Mutating a helical minibinder against a Bacteroidota HxlR-type protein

The starting design is a minibinder of 63 residues whose three helices all rest against a mostly helical surface of the target, an HTH hxlR-type domain-containing protein from Bacteroidota.

Target sequence: MGNNTTEPQKKINNFENLRLALLDESNKDDFCVLHQSYAILGNKWTLLVLGALMHGKKRNSDFQREIPGISPKMLTETLKKLLKYKMIGRKVYPEVPPKVEYWLTDFGKSIADPVMALLNWTKEWKDDLSAVYDGYVSL

Starting binder sequence: MSSIDEGVTLFQKILEALRHSKESRKKVLDILEKSEFDPDDPGKNAFIAFLLGIIEEFDKEDQ

Computed backbone of the complex, before any changes:
Amino acid sequence: MGNNTTEPQKKINNFENLRLALLDESNKDDFCVLHQSYAILGNKWTLLVLGALMHGKKRNSDFQREIPGISPKMLTETLKKLLKYKMIGRKVYPEVPPKVEYWLTDFGKSIADPVMALLNWTKEWKDDLSAVYDGYVSL
Amino acid sequence: MSSIDEGVTLFQKILEALRHSKESRKKVLDILEKSEFDPDDPGKNAFIAFLLGIIEEFDKEDQ
Repeated sequence: MGNNTTEPQKKINNFENLRLALLDESNKDDFCVLHQSYAILGNKWTLLVLGALMHGKKRNSDFQREIPGISPKMLTETLKKLLKYKMIGRKVYPEVPPKVEYWLTDFGKSIADPVMALLNWTKEWKDDLSAVYDGYVSL
Repeated sequence: MSSIDEGVTLFQKILEALRHSKESRKKVLDILEKSEFDPDDPGKNAFIAFLLGIIEEFDKEDQ
């Protein structure tokens, strides 16, 4: 069992250390997670659906309530994509009316932490990031 | 309106800027460099790697 201390703190070079770790074949499991994250992190509705699932199983009505502005069609398309990528599970329970629940698979959970880090970082640096976009659209 | 939706919307705008503007890539890299990261936070490390990978891919497409 490794010692998980805070001693090794090279904050200035974190980008280079992470980049080198990603290129290291011994860390290929982390690279596979990033591959799937690339396809997911570029889609607004996917990020919001994953965010909703981070705290437990959900039904369609839960998503509609928790994600303002998502249409039933967009929710269905998003859920189908996440099912195809095996990031979520789905089960129909034999009730009247039938209950359908969705949850994150273990693979889906592995992407949840990067999603939260992205959202927290964006909030922390909101003014600086907004200025980047404002400068871009001014061109 | 939730802060989560606001953060997602801003990130989507940043992705657009990163794709189309070398200057935006430089500015975002500078912001990442100023950000303090816990090396024991795997979610944060994966996010940084994702963003670096996107920037490198867009720089390659400009060649």

Binder helix 1 stretches from target Lys44 and Leu48 to target Tyr136. Helix 2 and the loop after it meet target Trp121 and Trp125, while helix 3 lies against target Phe15, Tyr38 and Leu118. All structures and outcomes here are computed, reflecting how good an interface looks in prediction, and none has been checked by experiment. Each trial mutates the parent sequence, meaning the best binder up to that point.

1. What does Lys27Leu + Glu36Arg do to the starting design? Predicted binding is essentially unchanged. Leucine at binder position 27 meets target Val132 as lysine did, which suggests that this contact needs no charge. In the binder's loop, Glu36 only grazes target Lys11, and arginine finds no lasting partner. Neither mutation is kept.

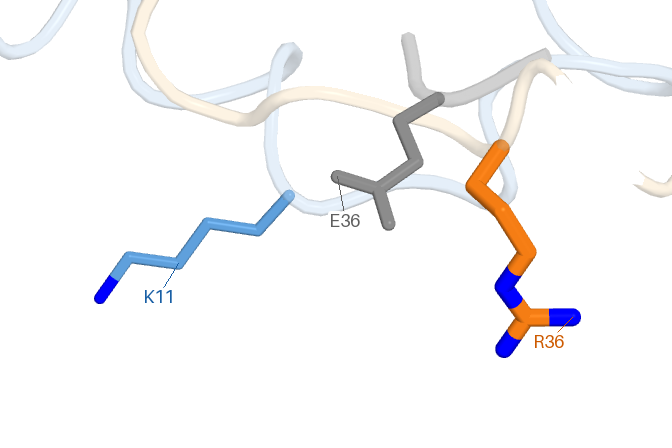
Glu36Arg is shown near target Lys11, with the old side chain gray, the new one orange and the target blue. Dashes in these pictures mark polar contacts in a single prediction; a bond that most other predictions lack is treated as absent in the text.

2. How does Val8Glu + Glu36Gln fare? It comes out behind in the prediction and is dropped. On binder helix 1, Val8 nestles among target Lys44, Leu47, Leu48 and Leu119, whereas glutamate merely brushes that lysine. Binder position 36 has only a faint contact to lose, so the likelier cost is putting a charge into a leucine-rich patch.

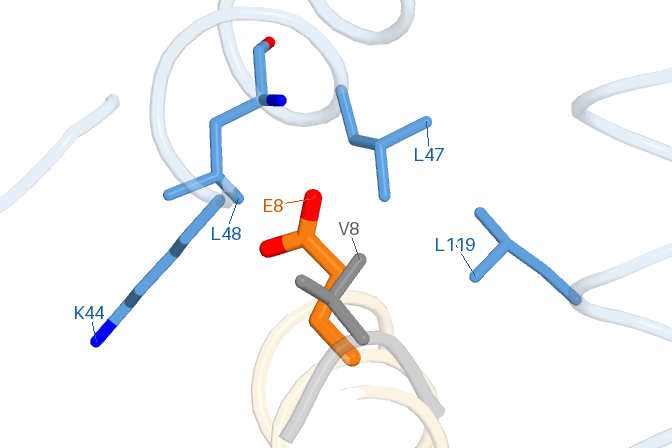
Val8Glu is shown with target Lys44, Leu47, Leu48 and Leu119.

3. What follows from Leu10Lys + Glu36Ala? The pair is predicted to be deleterious, and the parent sequence stands. Leu10 on binder helix 1 lies against target Thr122, Lys126 and Leu129, but lysine leaves them for target Tyr133. Binder Phe37 also loses target Phe15. A positive charge plausibly suits this partly nonpolar, lysine-flanked site poorly, though the loop mutation may contribute.

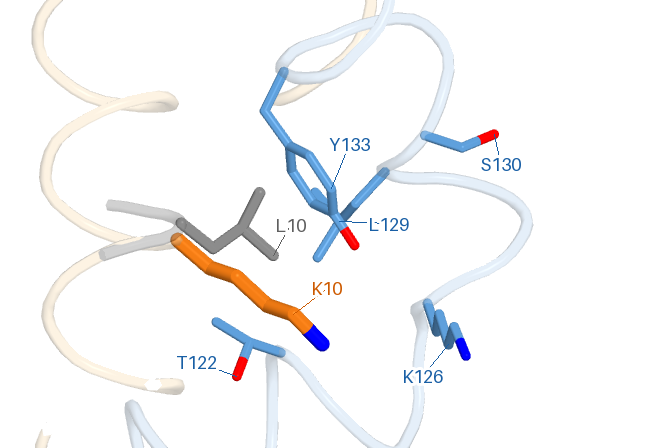
Leu10Lys is shown with target Thr122, Lys126, Leu129 and Tyr133.

4. Where does Ile31Phe + Ala49Phe + Glu56Ser leave the design? Predicted binding is reduced, so all three are discarded. On binder helix 2, Phe31 lacks the contacts isoleucine made with target Trp121 and Trp125. On helix 3, binder Phe49 trades target Leu18 for Leu34, and binder Ser56 gives up a salt bridge to target Arg19. Any of these changes could be responsible.

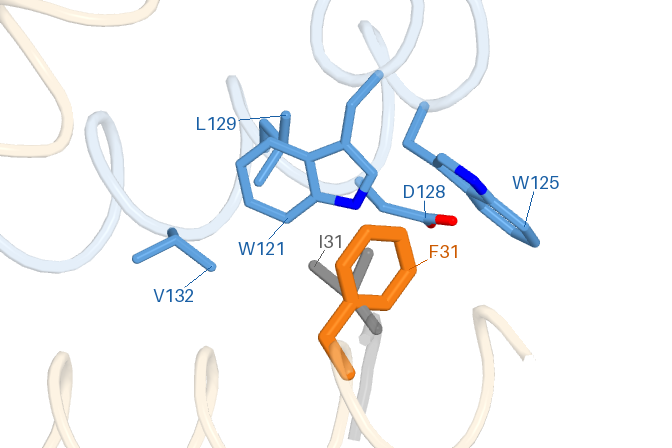
Ile31Phe is shown with target Trp121, Trp125, Asp128 and Leu129.

5. What is the effect of Glu33Lys + Glu57Leu? It brings a predicted gain, and both mutations enter the parent sequence. Glu57 on binder helix 3 has no stable partner, whereas leucine reaches target Phe31 and His35. Binder position 33 meanwhile lets go of target Phe15. New nonpolar contact with the aromatic rings is the likelier explanation, although the mutations are not tested separately.

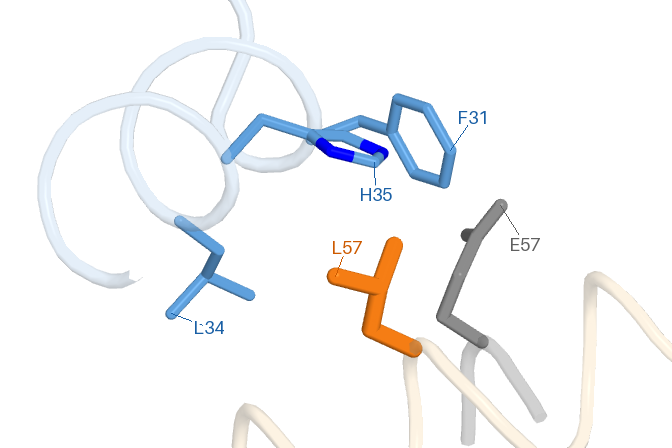
Glu57Leu is shown with target Phe31, Leu34 and His35.

6. How does Val8Tyr + Ser35Leu compare with this parent sequence? It is computed to be unfavorable and is set aside. Binder Tyr8 stays against target Lys44 and Leu47, reaches target Asn43 and hydrogen-bonds to the lysine's backbone. In the binder's loop, however, Leu35 cannot make serine's hydrogen bonds to target Trp121 and Trp125. The bulk of tyrosine, the lost bonds or both may outweigh the added contacts.

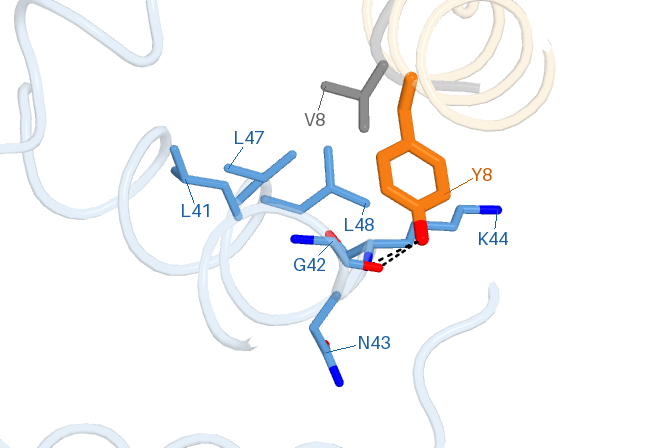
Val8Tyr is shown with target Asn43, Lys44, Leu47 and Leu48.

7. What happens with Gln12Asp + Ser35Ile? The pair is predicted to be neutral and is not adopted. Asp12 on binder helix 1 remains beside target Lys44 but loses target Gly42. Binder Ile35 only skims target Trp121 and Trp125, while binder Phe11 and Val28 pick up contact with the former. Serine's hydrogen bonds therefore seem dispensable here, or else their loss is compensated.

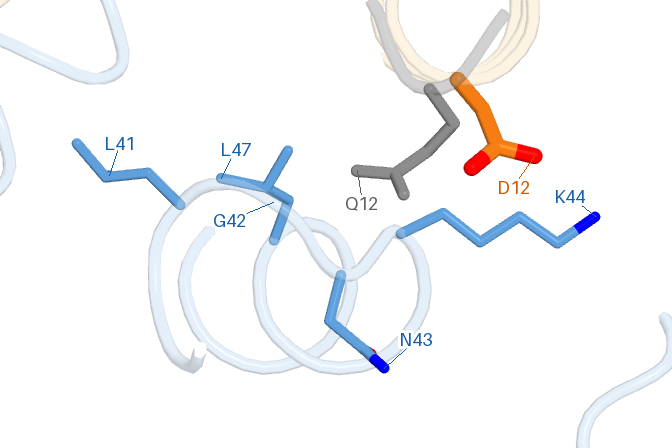
Gln12Asp is shown with target Gly42, Asn43 and Lys44.

8. What does Asp5Val + Ala17Tyr produce? The result is a large predicted loss, and the parent sequence is retained. Binder position 5 hardly reaches target Leu48 either way. Further along helix 1, binder Tyr17 spreads over target Val132, Tyr133 and Tyr136, but binder Glu16 loses its hydrogen bond to target Tyr136, and binder Ile14 loses target Val132. The big ring appears to win contacts at its neighbors' expense.

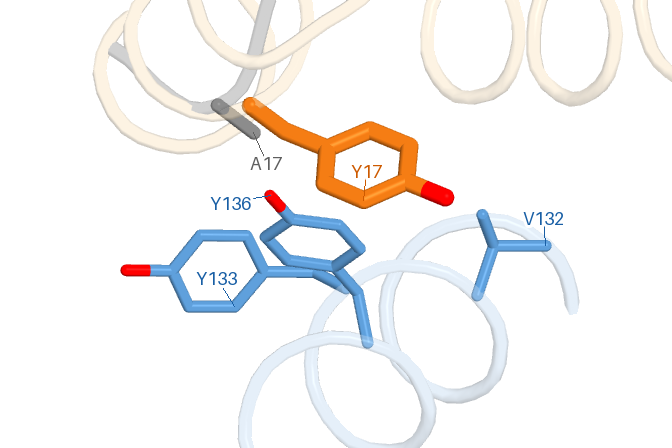
Ala17Tyr is shown with target Val132, Tyr133 and Tyr136.

9. How does the design respond to Gln12Lys + Lys27Leu? It falls behind in the prediction, so neither is kept. Binder Gln12 touches target Gly42 and Lys44, whereas lysine holds on to neither. Binder Leu27 still meets target Val132, as in the neutral first trial. Suspicion thus falls on the new lysine, which target Lys44 may repel.

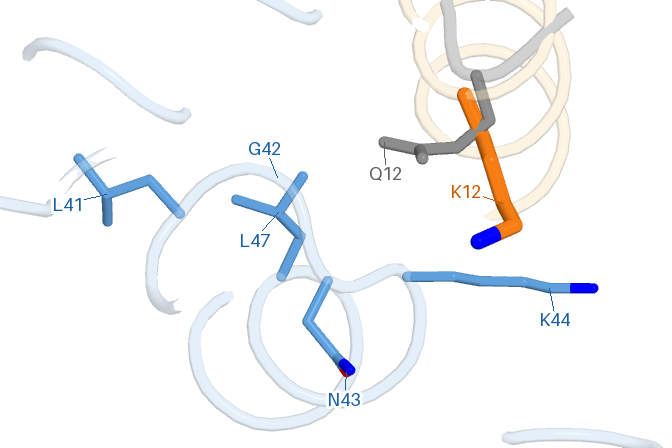
Gln12Lys is shown with target Gly42, Asn43 and Lys44.

10. What comes of Ser24Asp + Phe50Tyr? Predicted binding is reduced, and the pair is dropped. Asp24 on binder helix 2 settles against target Val132. On helix 3, binder Tyr50 keeps target Leu41 but leaves target Ser37 for Phe15 and Leu18. Helix 1 gains contact with target Lys123 while losing links to target Leu129, Val132 and Tyr136. Adding polar groups beside nonpolar surfaces may shift how the binder sits.

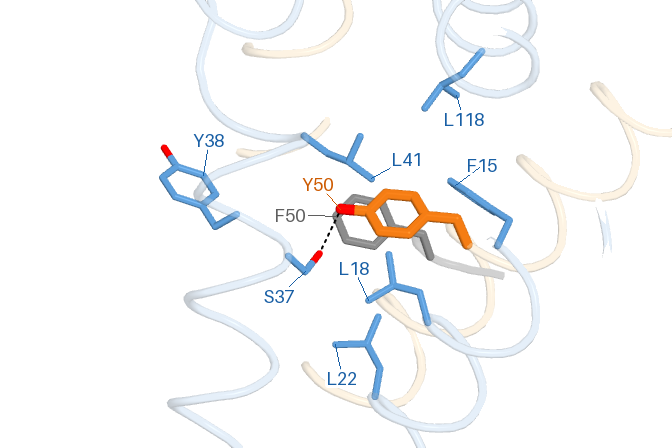
Phe50Tyr is shown with target Phe15, Leu18, Ser37 and Leu41.

11. What about the same tyrosine in Arg19Val + Phe50Tyr? This is predicted to be deleterious too, and is not kept. Val19 on binder helix 1 meets target Tyr38 more fully than arginine did. Binder Tyr50 now lies against target Leu34 and Tyr38, away from Ser37 and Leu41. Its different placements in two unfavorable trials suggest that the phenylalanine's site accommodates a hydroxyl poorly, though neither trial isolates it.

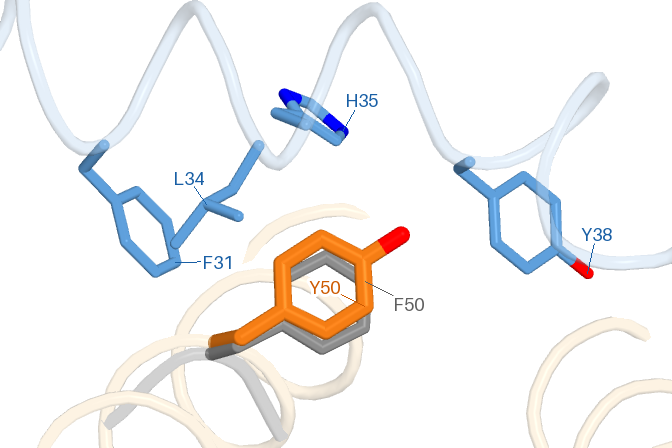
Phe50Tyr is shown with target Leu34 and Tyr38, the old binder overlaid on the new pose.

12. How does Gly43Asn + Phe47Ala, both on helix 3, turn out? It is computed to be favorable, and both mutations are carried forward. Binder Asn43 rests against target Asp113 and Pro114, where glycine offered little contact. Binder Ala47 gives up target Trp121 but retains Ala117 and Leu118, and binder Phe11 gains target Leu119. Removing the ring may let the binder seat better, or the asparagine may supply the benefit.

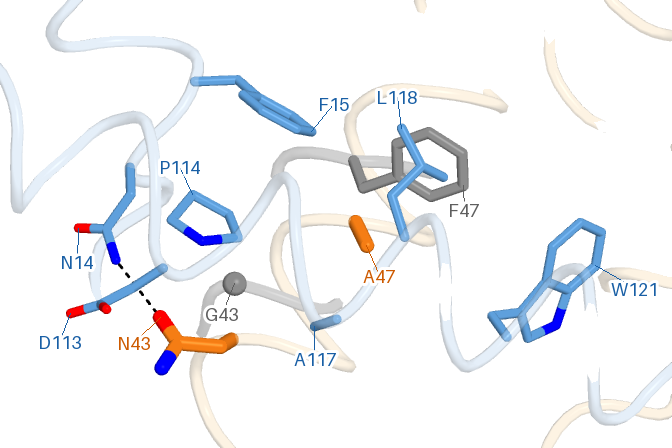
Gly43Asn + Phe47Ala is shown with target Asp113, Pro114, Ala117, Leu118 and Trp121.

13. What does Gly7Ala + Glu16Pro + Ala17Ser do on helix 1? It gives a predicted loss and is discarded. Binder Ala7 reaches target Leu119 as binder Phe11 loses it. Binder Ser17 still touches target Tyr136, but proline forfeits glutamate's hydrogen bond to that residue. Proline also tends to disrupt helices, making it a plausible but unproven cause.

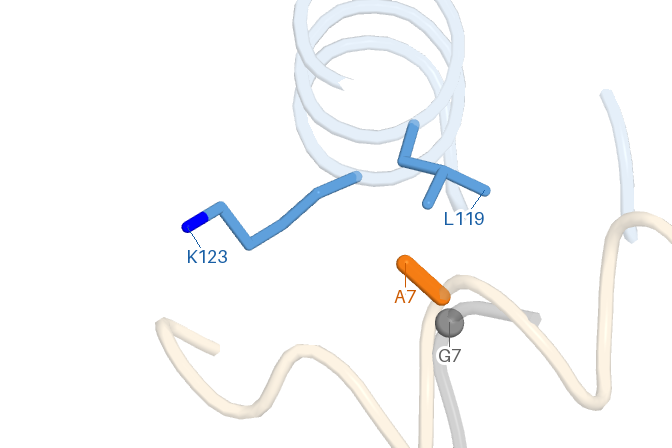
Gly7Ala is shown with target Leu119 and Lys123.

14. Where does Leu10His + Ala17Ile land? It comes out far behind in the prediction, leaving the parent sequence in place. Binder His10 lacks leucine's contact with target Leu129. Binder Ile17 covers target Val132, Tyr133 and Tyr136, while binder Glu16 parts from the last of these. The echo of trial 8 suggests that bulk at binder position 17 is costly, though histidine may add to the loss.

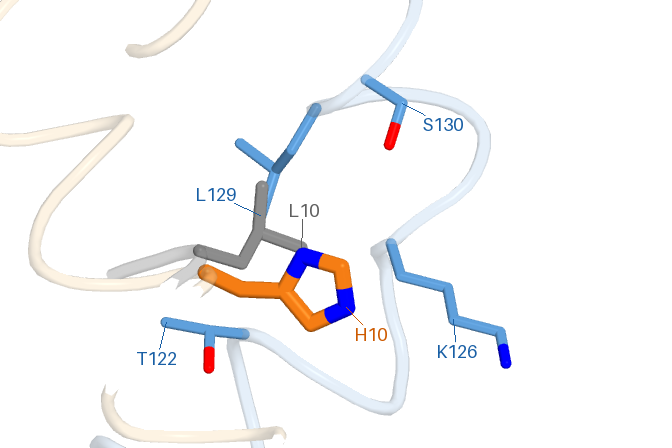
Leu10His is shown with target Thr122, Lys126 and Leu129.

15. What results from Gln12Ile + Arg19Lys + Ser24Ala? Predicted binding is improved, and all three join the parent sequence. In the parent's model, binder Gln12 hydrogen-bonds to the backbone of target Gly42. Isoleucine exchanges that bond for broader contact across target Gly42, Asn43, Lys44 and Leu47. Binder positions 19 and 24 remain marginal to the interface, so the isoleucine's nonpolar fit is the most plausible reason, without being isolated.

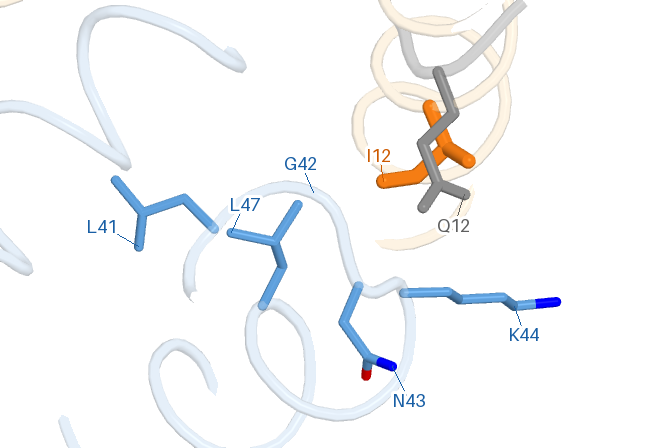
Gln12Ile is shown with target Gly42, Asn43, Lys44 and Leu47.

16. How does Ala17Gly + Leu29Arg perform? It is computed to be unfavorable and is not retained. Without alanine's methyl group, binder position 17 loses target Tyr136, as does binder Glu16. Position 29 on binder helix 2 only grazes target Phe15 before and after. Glycine probably leaves a gap and may loosen the helix.

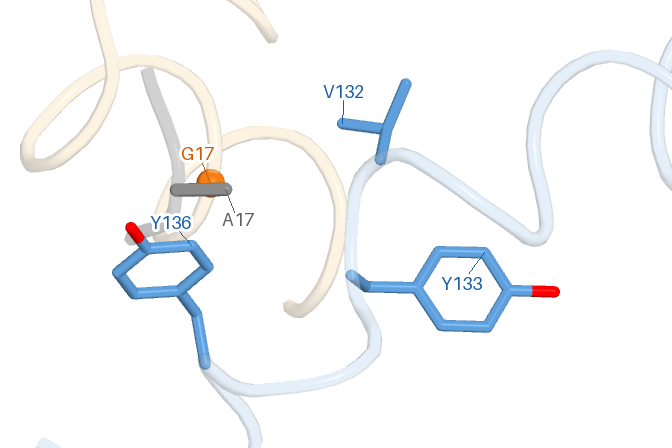
Ala17Gly is shown with target Val132, Tyr133 and Tyr136.

The best design overall comes from trial 15 and carries Gln12Ile + Arg19Lys + Ser24Ala + Glu33Lys + Gly43Asn + Phe47Ala + Glu57Leu. It comes out far ahead of the starting design in the prediction, with a confidently modelled interface.

Final binder sequence: MSSIDEGVTLFIKILEALKHSKEARKKVLDILKKSEFDPDDPNKNAAIAFLLGIIELFDKEDQ

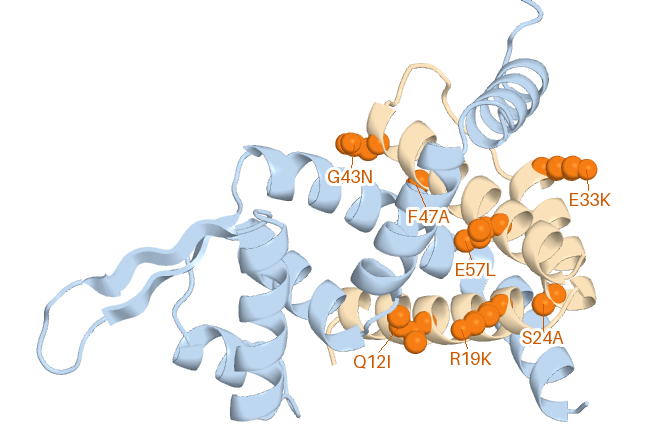
The final complex is shown with the target pale blue, the binder pale orange and the mutated side chains as orange spheres.

Against this target, the predictions favor a nonpolar face on binder helix 1. Binder Val8, Phe11 and Ile12 cover the patch around target Lys44, Leu47 and Leu119, while binder Leu10 and Ile14 meet target Leu129. Beside target Tyr136, they favor a hydrogen-bonding glutamate at binder position 16 and alanine at 17. Every design replacing that alanine falls behind, most sharply those with bulky replacements.

On helix 2, the favored designs keep binder Ile31 against target Trp121 and Trp125. On helix 3, they combine binder Asn43 and a small Ala47 along the target stretch from Asp113 to Leu118, retain binder Phe50 beside target Leu41, and place binder Leu57 against target Phe31 and His35.

The predictions argue against glutamate or tyrosine at binder position 8, lysine at 10 or 12, histidine at 10, proline at 16 and tyrosine at 50. Because mutations always come in groups, each preference is an inference. Together they favor side chains that extend the interface while leaving their neighbors' contacts intact.